Mutating a nanobody against a bacterial SpoVG family protein

The starting design was a nanobody modelled against the strands and neighboring loops of a bacterial SpoVG family protein. Structures and binding changes alike were computed from predicted interfaces, not measured.

Target sequence: MKDAIISEIQIVPIKPKDGLVGFVSFVLNGWFYLGSIGIYTRLDGNYRLTYPTKDSRNIFYPINREISDAIEKQVIIKFEEVTKPYDRHYKVDSR

Starting nanobody: EVQLVESGGGLVQAGGSLRLSCVASGITIANKFLAWYRQPPGNERDWVATIDIGGTNYADSVKGRFTVSRDNAKNTLYLQMNSLEPEDTATYYCWDAEYQIWGQGTLVTVSS

Predicted starting complex, target first:
Amino acid sequence: MKDAIISEIQIVPIKPKDGLVGFVSFVLNGWFYLGSIGIYTRLDGNYRLTYPTKDSRNIFYPINREISDAIEKQVIIKFEEVTKPYDRHYKVDSR
Amino acid sequence: EVQLVESGGGLVQAGGSLRLSCVASGITIANKFLAWYRQPPGNERDWVATIDIGGTNYADSVKGRFTVSRDNAKNTLYLQMNSLEPEDTATYYCWDAEYQIWGQGTLVTVSS
Repeated sequence: MKDAIISEIQIVPIKPKDGLVGFVSFVLNGWFYLGSIGIYTRLDGNYRLTYPTKDSRNIFYPINREISDAIEKQVIIKFEEVTKPYDRHYKVDSR
Repeated sequence: EVQLVESGGGLVQAGGSLRLSCVASGITIANKFLAWYRQPPGNERDWVATIDIGGTNYADSVKGRFTVSRDNAKNTLYLQMNSLEPEDTATYYCWDAEYQIWGQGTLVTVSS
């Protein structure tokens, strides 16, 4: 069974600034909408998620590495789909 | 069909305020991930603000001056712009991250 851990993944891309390239929101297991999650690129070319903090403490974050990696993978797939170099606002890309 | 229609733009003097509206149809905006972008004359579209269930985020250039909000009963996203500067002159667009669609834009001109 390969159920998606997250769904309704939504991306707001931004012009890169200090590694930040966008924000993401998603639904966790159909239970919670989670948002204000940053998408960062690092010098090694990999993407990372940064979960919201207050007073230097995360408000929420995945505590299981396998779950964290799965969430990150799903988000990155969507992020690359949204930011592909070809122009996605054309409706004529209907081959 | 999903549509976003911006309004509220116009000519305003530096230091003034405007409130932009983005009325959505074909979708309910409650709890959705929405954004404002702007396109200055002769430049690329640039991010201004986001709003989602977890809160709001702002570009550094507008932080403290602009406030994004929504009215679920009116299915409308707002951008309150205070302390406007000539550099804020642009066509402002709302954006829906789910459908990846833009509105048609509303022009804001800030004169010195």

Numbering runs sequentially along each chain, without an antibody scheme. The nanobody's F33, in CDR1, lay across target strand residues Q10, I11, V12, F23, V24 and S25, while its A35, Y37 and T50 gathered around target V12. CDR2 reached the target's F23, Y33, G35 and S36. From the framework, W47 rested against target I14 and F23, and D60 formed a salt bridge with target K17. Each variant was made from the parent sequence, the best design up to that point, and compared with it.

Variant 1. Three mutations came together: A to H at position 35, G to S at 54 and N to Y at 57. They were predicted to destabilize the complex strongly. The original residues had sat by target V12, S36 and F23, respectively, and the variant could not be placed reliably. Every replacement added bulk, so crowding is plausible, but no single mutation can be blamed.

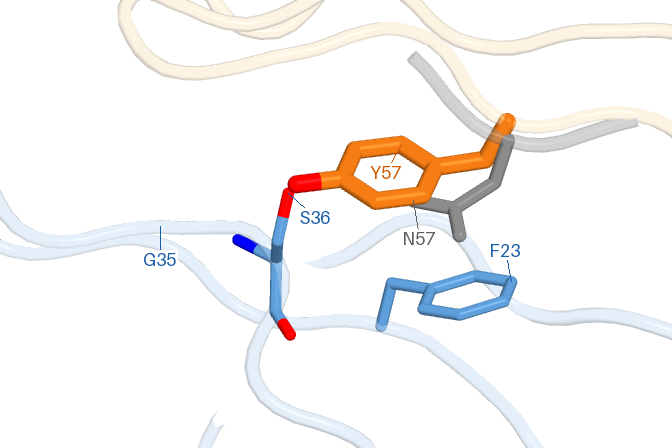
N to Y at 57, laid onto the parent's pose near target F23, G35 and S36, with the old side chain gray, the new one orange and target residues blue. Throughout, dashed lines are the polar contacts of just the one model drawn; only those that persist from model to model count as bonds in the text.

Variant 2. I to L at position 53, in CDR2, left predicted stability essentially unchanged. Both side chains leaned on target Y33, which the nanobody's D52 now touched too. The ring apparently accepted either hydrophobic shape, and the parent sequence was retained.

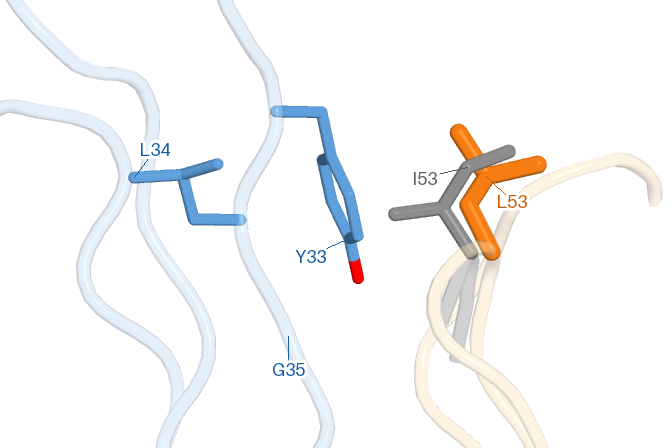
I to L at 53, with target Y33, L34 and G35.

Variant 3. D to N at position 52 was predicted to destabilize the complex severely. This CDR2 aspartate had lain against target G35 and hydrogen-bonded to both the backbone and side chain of target S36. With asparagine, no dependable pose emerged. Asparagine is similar in size but neutral, with a donor replacing one acceptor, which suggests that the loop needed the carboxylate.

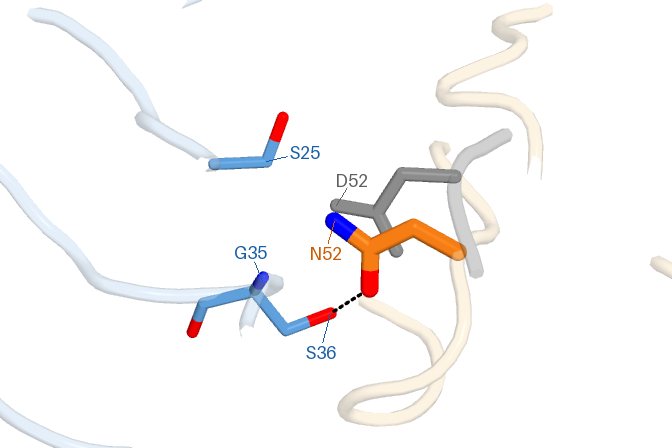
D to N at 52, with target S25, G35 and S36.

Variant 4. With A to G at position 35, the model predicted a large destabilization. The alanine's methyl group had touched target V12, whereas the glycine variant had no trustworthy placement. Removing the methyl may have left a gap beside the valine or loosened the nanobody's own backbone.

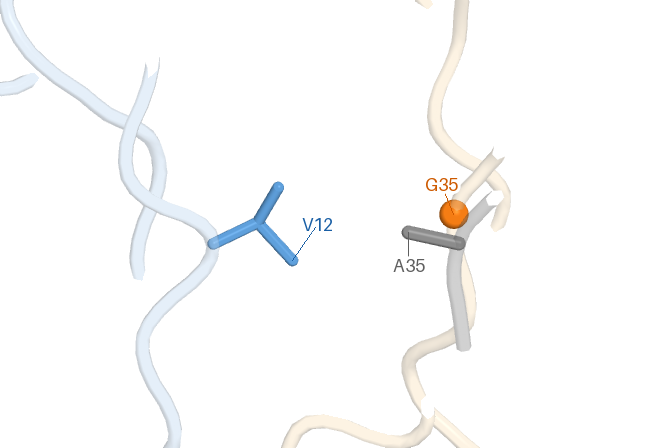
A to G at 35, with target V12.

Variant 5. Changing F to W at position 33 was predicted to destabilize the complex greatly. Phenylalanine had spanned the target's Q10 to V12 and F23 to S25 stretches, but tryptophan left the binding arrangement uncertain. Its double ring was perhaps too large for the site.

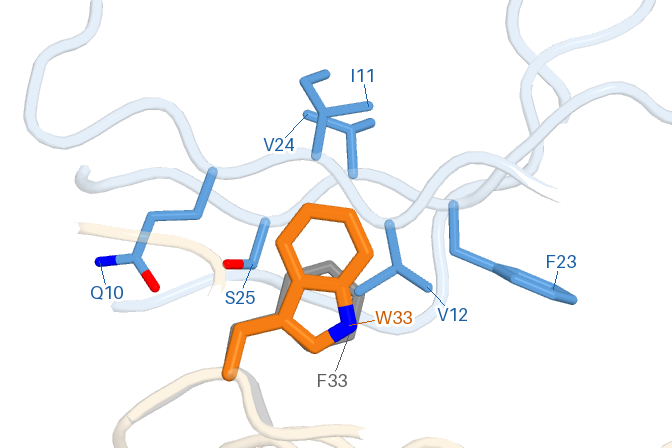
F to W at 33, laid onto the parent's pose among target Q10, I11, V12, F23, V24 and S25.

Variant 6. F to E at position 33 brought a steep predicted destabilization, and the model found no convincing pose. Glutamate would remove the ring and put a charge beside target V12 and F23, whose nonpolar side chains could do little to replace the water it shed.

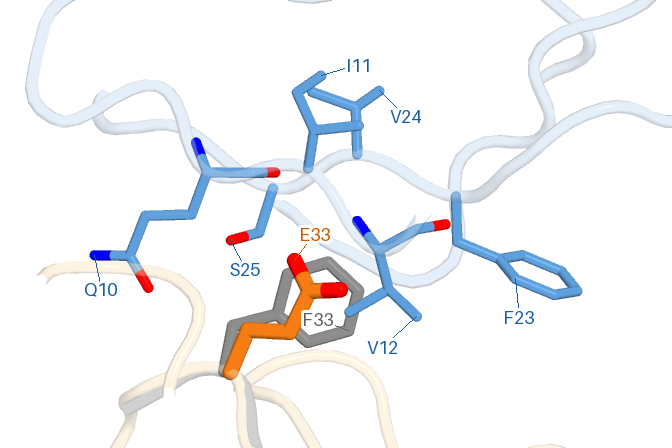
F to E at 33, overlaid on the parent's pose with target Q10, I11, V12, F23, V24 and S25.

Variant 7. F to Y at position 33 was also predicted to be heavily destabilizing. Tyrosine adds only a hydroxyl, yet the ring's broad contact gave way to an unreliable placement. Taken together, the substitutions here suggested a snug site with little tolerance for extra size or polarity.

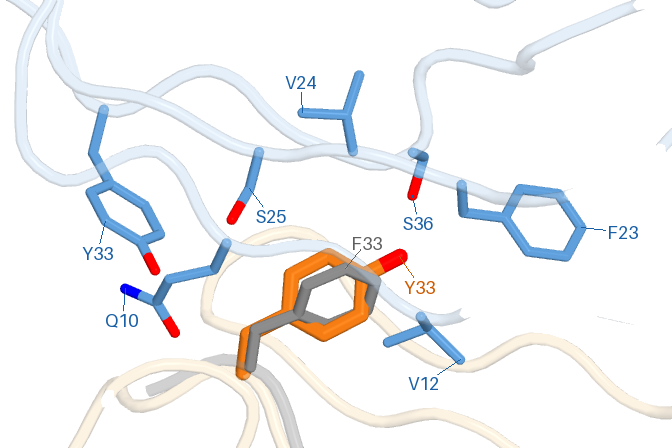
F to Y at 33, with target Q10, V12, F23, V24, S25, Y33 and S36.

Variant 8. For D to H at position 52, the prediction was a much less stable complex. No credible arrangement replaced the aspartate's hydrogen bonds to target S36. Histidine is bulkier and, like asparagine, lacks a negative charge, again pointing to a role for the carboxylate.

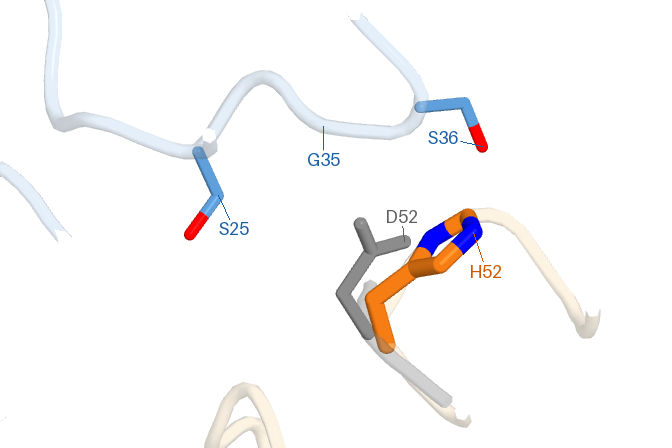
D to H at 52, with target S25, G35 and S36.

Variant 9. I to Y at position 29, I to L at 53 and G to A at 54 were together predicted to stabilize the complex. In the nanobody's CDR2, A54 settled against target G35, where glycine had only grazed S36, and L53 kept the contact with target Y33. In CDR1, neither residue at 29 engaged the target consistently, N31 gained a backbone hydrogen bond to target Q10, and F33 lost touch with target S25. Leucine alone had been neutral, but the credit could not be divided further. This became the parent sequence.

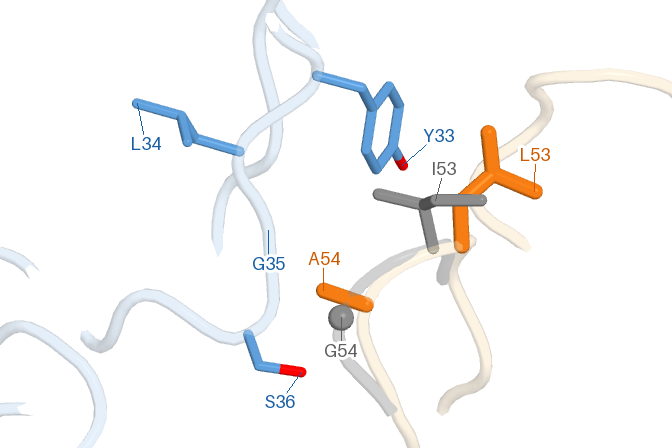
I to L at 53 and G to A at 54, with target Y33, L34, G35 and S36.

Variant 10. Q to F at position 100, in CDR3, was predicted to destabilize the complex and was dropped. Both residues touched V82 on a target helix, so the contacts did not explain the difference.

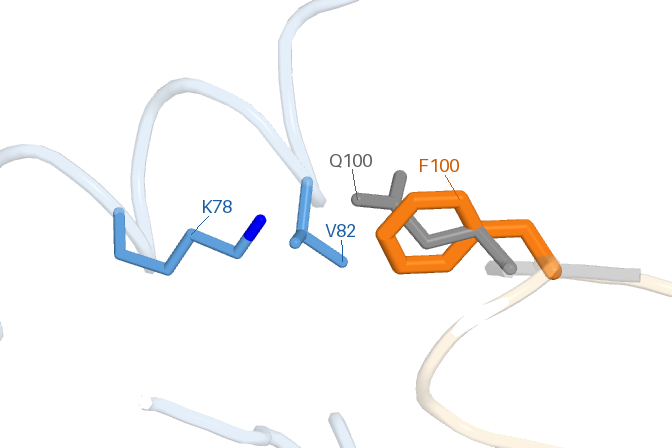
Q to F at 100, with target K78 and V82.

Variant 11. The model predicted that N to R at position 31 would stabilize the complex. Arginine preserved this CDR1 position's backbone hydrogen bond to target Q10, added a salt bridge to target E8 and lay against target Y33. A long, positive side chain suits an acid next to an aromatic ring, and these gains probably outweighed the lost contact between the nanobody's F33 and target I11. The mutation was carried forward.

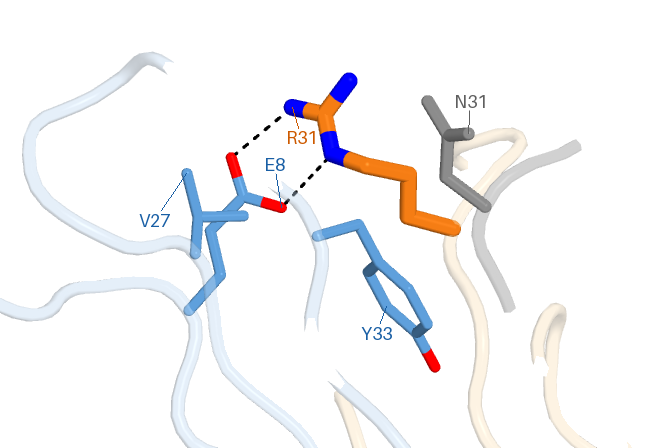
N to R at 31, with target E8, V27 and Y33.

Variant 12. L to R at position 53 had a destabilizing effect on the predicted complex. The new arginine still touched target Y33, and the nanobody's F33 regained target I11, but its R31 lost hold of target E8, Q10 and Y33. Two positive side chains may have competed for space around the same ring. Leucine stayed.

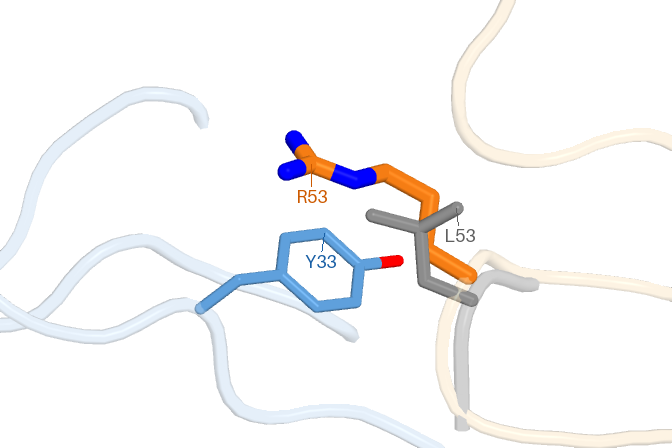
L to R at 53, with target Y33.

Variant 13. E to H at position 98, in CDR3, was predicted to stabilize the complex and entered the parent sequence. Like glutamate, histidine only brushed target Q10. The gains appeared elsewhere: the nanobody's Y29 hydrogen-bonded to target E8, and its F33 recovered target S25. Removing a negative charge may have helped near this acidic part of the target, though the direct contact offered no explanation.

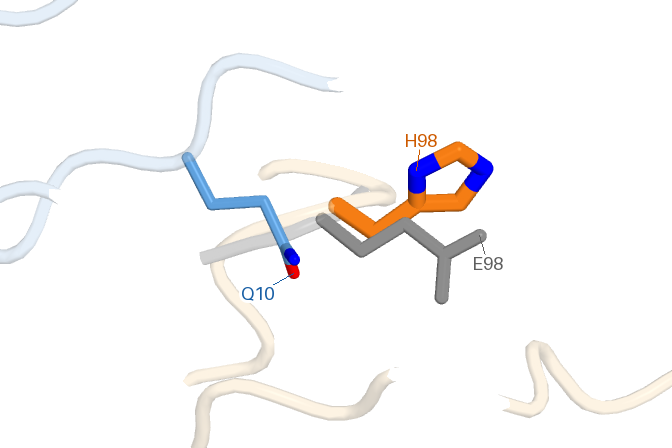
E to H at 98, with target Q10.

Variant 14. A sharp destabilization was predicted for N to P at position 57, which was discarded. Proline kept this CDR2 position's contact with target F23, but the nanobody's Y37 slipped off target V12. New polar links formed from its D46, H98 and Q100 to target K15, Q10 and K78, respectively. Proline's rigid backbone may have distorted the fit at a cost those links could not repay.

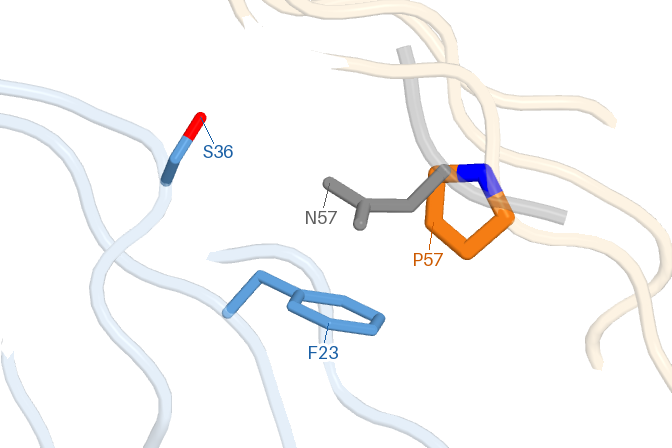
N to P at 57, with target F23 and S36.

Variant 15. G to I at position 55 was predicted to destabilize the complex, so glycine remained. Either residue merely skimmed target S36. The nanobody's D52 gained packing and a hydrogen bond with target Y33, and its H98 gained a backbone hydrogen bond to target Q10, but its A54 left target G35. A branched side chain may have strained a CDR2 turn better suited to glycine.

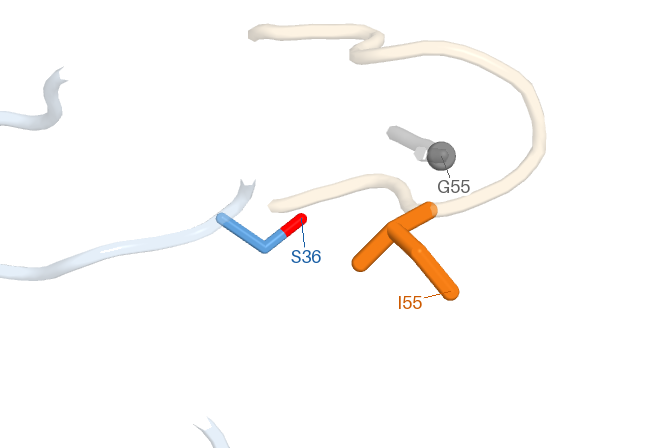
G to I at 55, with target S36.

Variant 16. K to R at position 32, in CDR1, made the predicted complex more stable and was kept. Lysine had lightly touched target Q10 and Y33, while arginine only grazed Q10. The nanobody's H98 now rested against that glutamine and formed a backbone hydrogen bond to it, although its F33 lost target S25. Since the charge was unchanged, the benefit was probably indirect, perhaps through the positioning of CDR3.

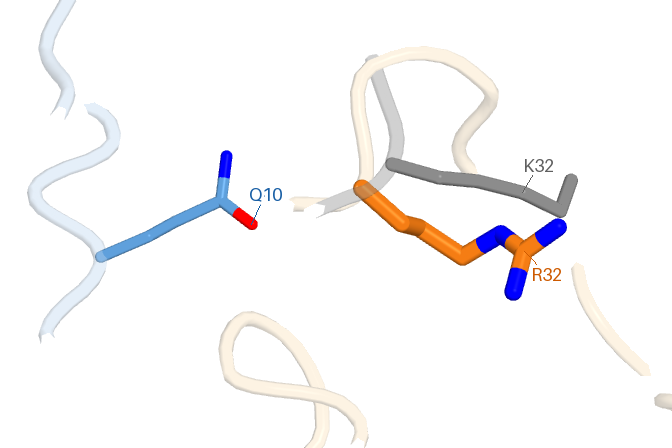
K to R at 32, with target Q10.

That variant was the best overall, carrying Y29, R31, R32, L53, A54 and H98. Its interface was modelled with confidence, and the complex was predicted to be far more stable than the starting one.

Final nanobody: EVQLVESGGGLVQAGGSLRLSCVASGITYARRFLAWYRQPPGNERDWVATIDLAGTNYADSVKGRFTVSRDNAKNTLYLQMNSLEPEDTATYYCWDAHYQIWGQGTLVTVSS

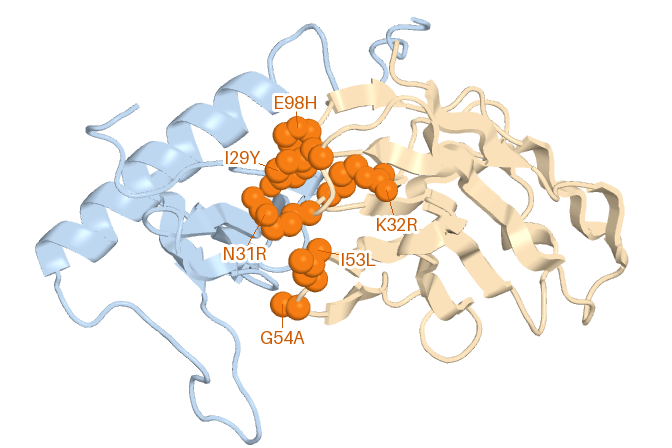
The final complex, with the target pale blue, the nanobody pale orange and side chains that differ from the start as orange spheres.

For this target, the predictions favor a closely fitted hydrophobic center: phenylalanine at nanobody position 33 over target V12, F23 and V24, and a small alanine at 35 beside target V12. The nanobody's Y37, W47 and T50 extended that surface, while its E44 and D60 paired with target K15 and K17, although none of these five was mutated.

Around the center, the predictions favor aspartate at 52 for the target's G35 and S36 loop, and leucine or isoleucine at 53 for target Y33. They favor arginine at 31 to reach target E8, with arginine at 32 and histidine at 98 near target Q10. Tyrosine at 29 and alanine at 54 also made contacts in the final model, but were never tested singly.

They disfavor extra bulk or polarity at 33, glycine at 35, losing the carboxylate at 52, arginine at 53 alongside the one at 31, isoleucine at 55, proline at 57 and phenylalanine at 100.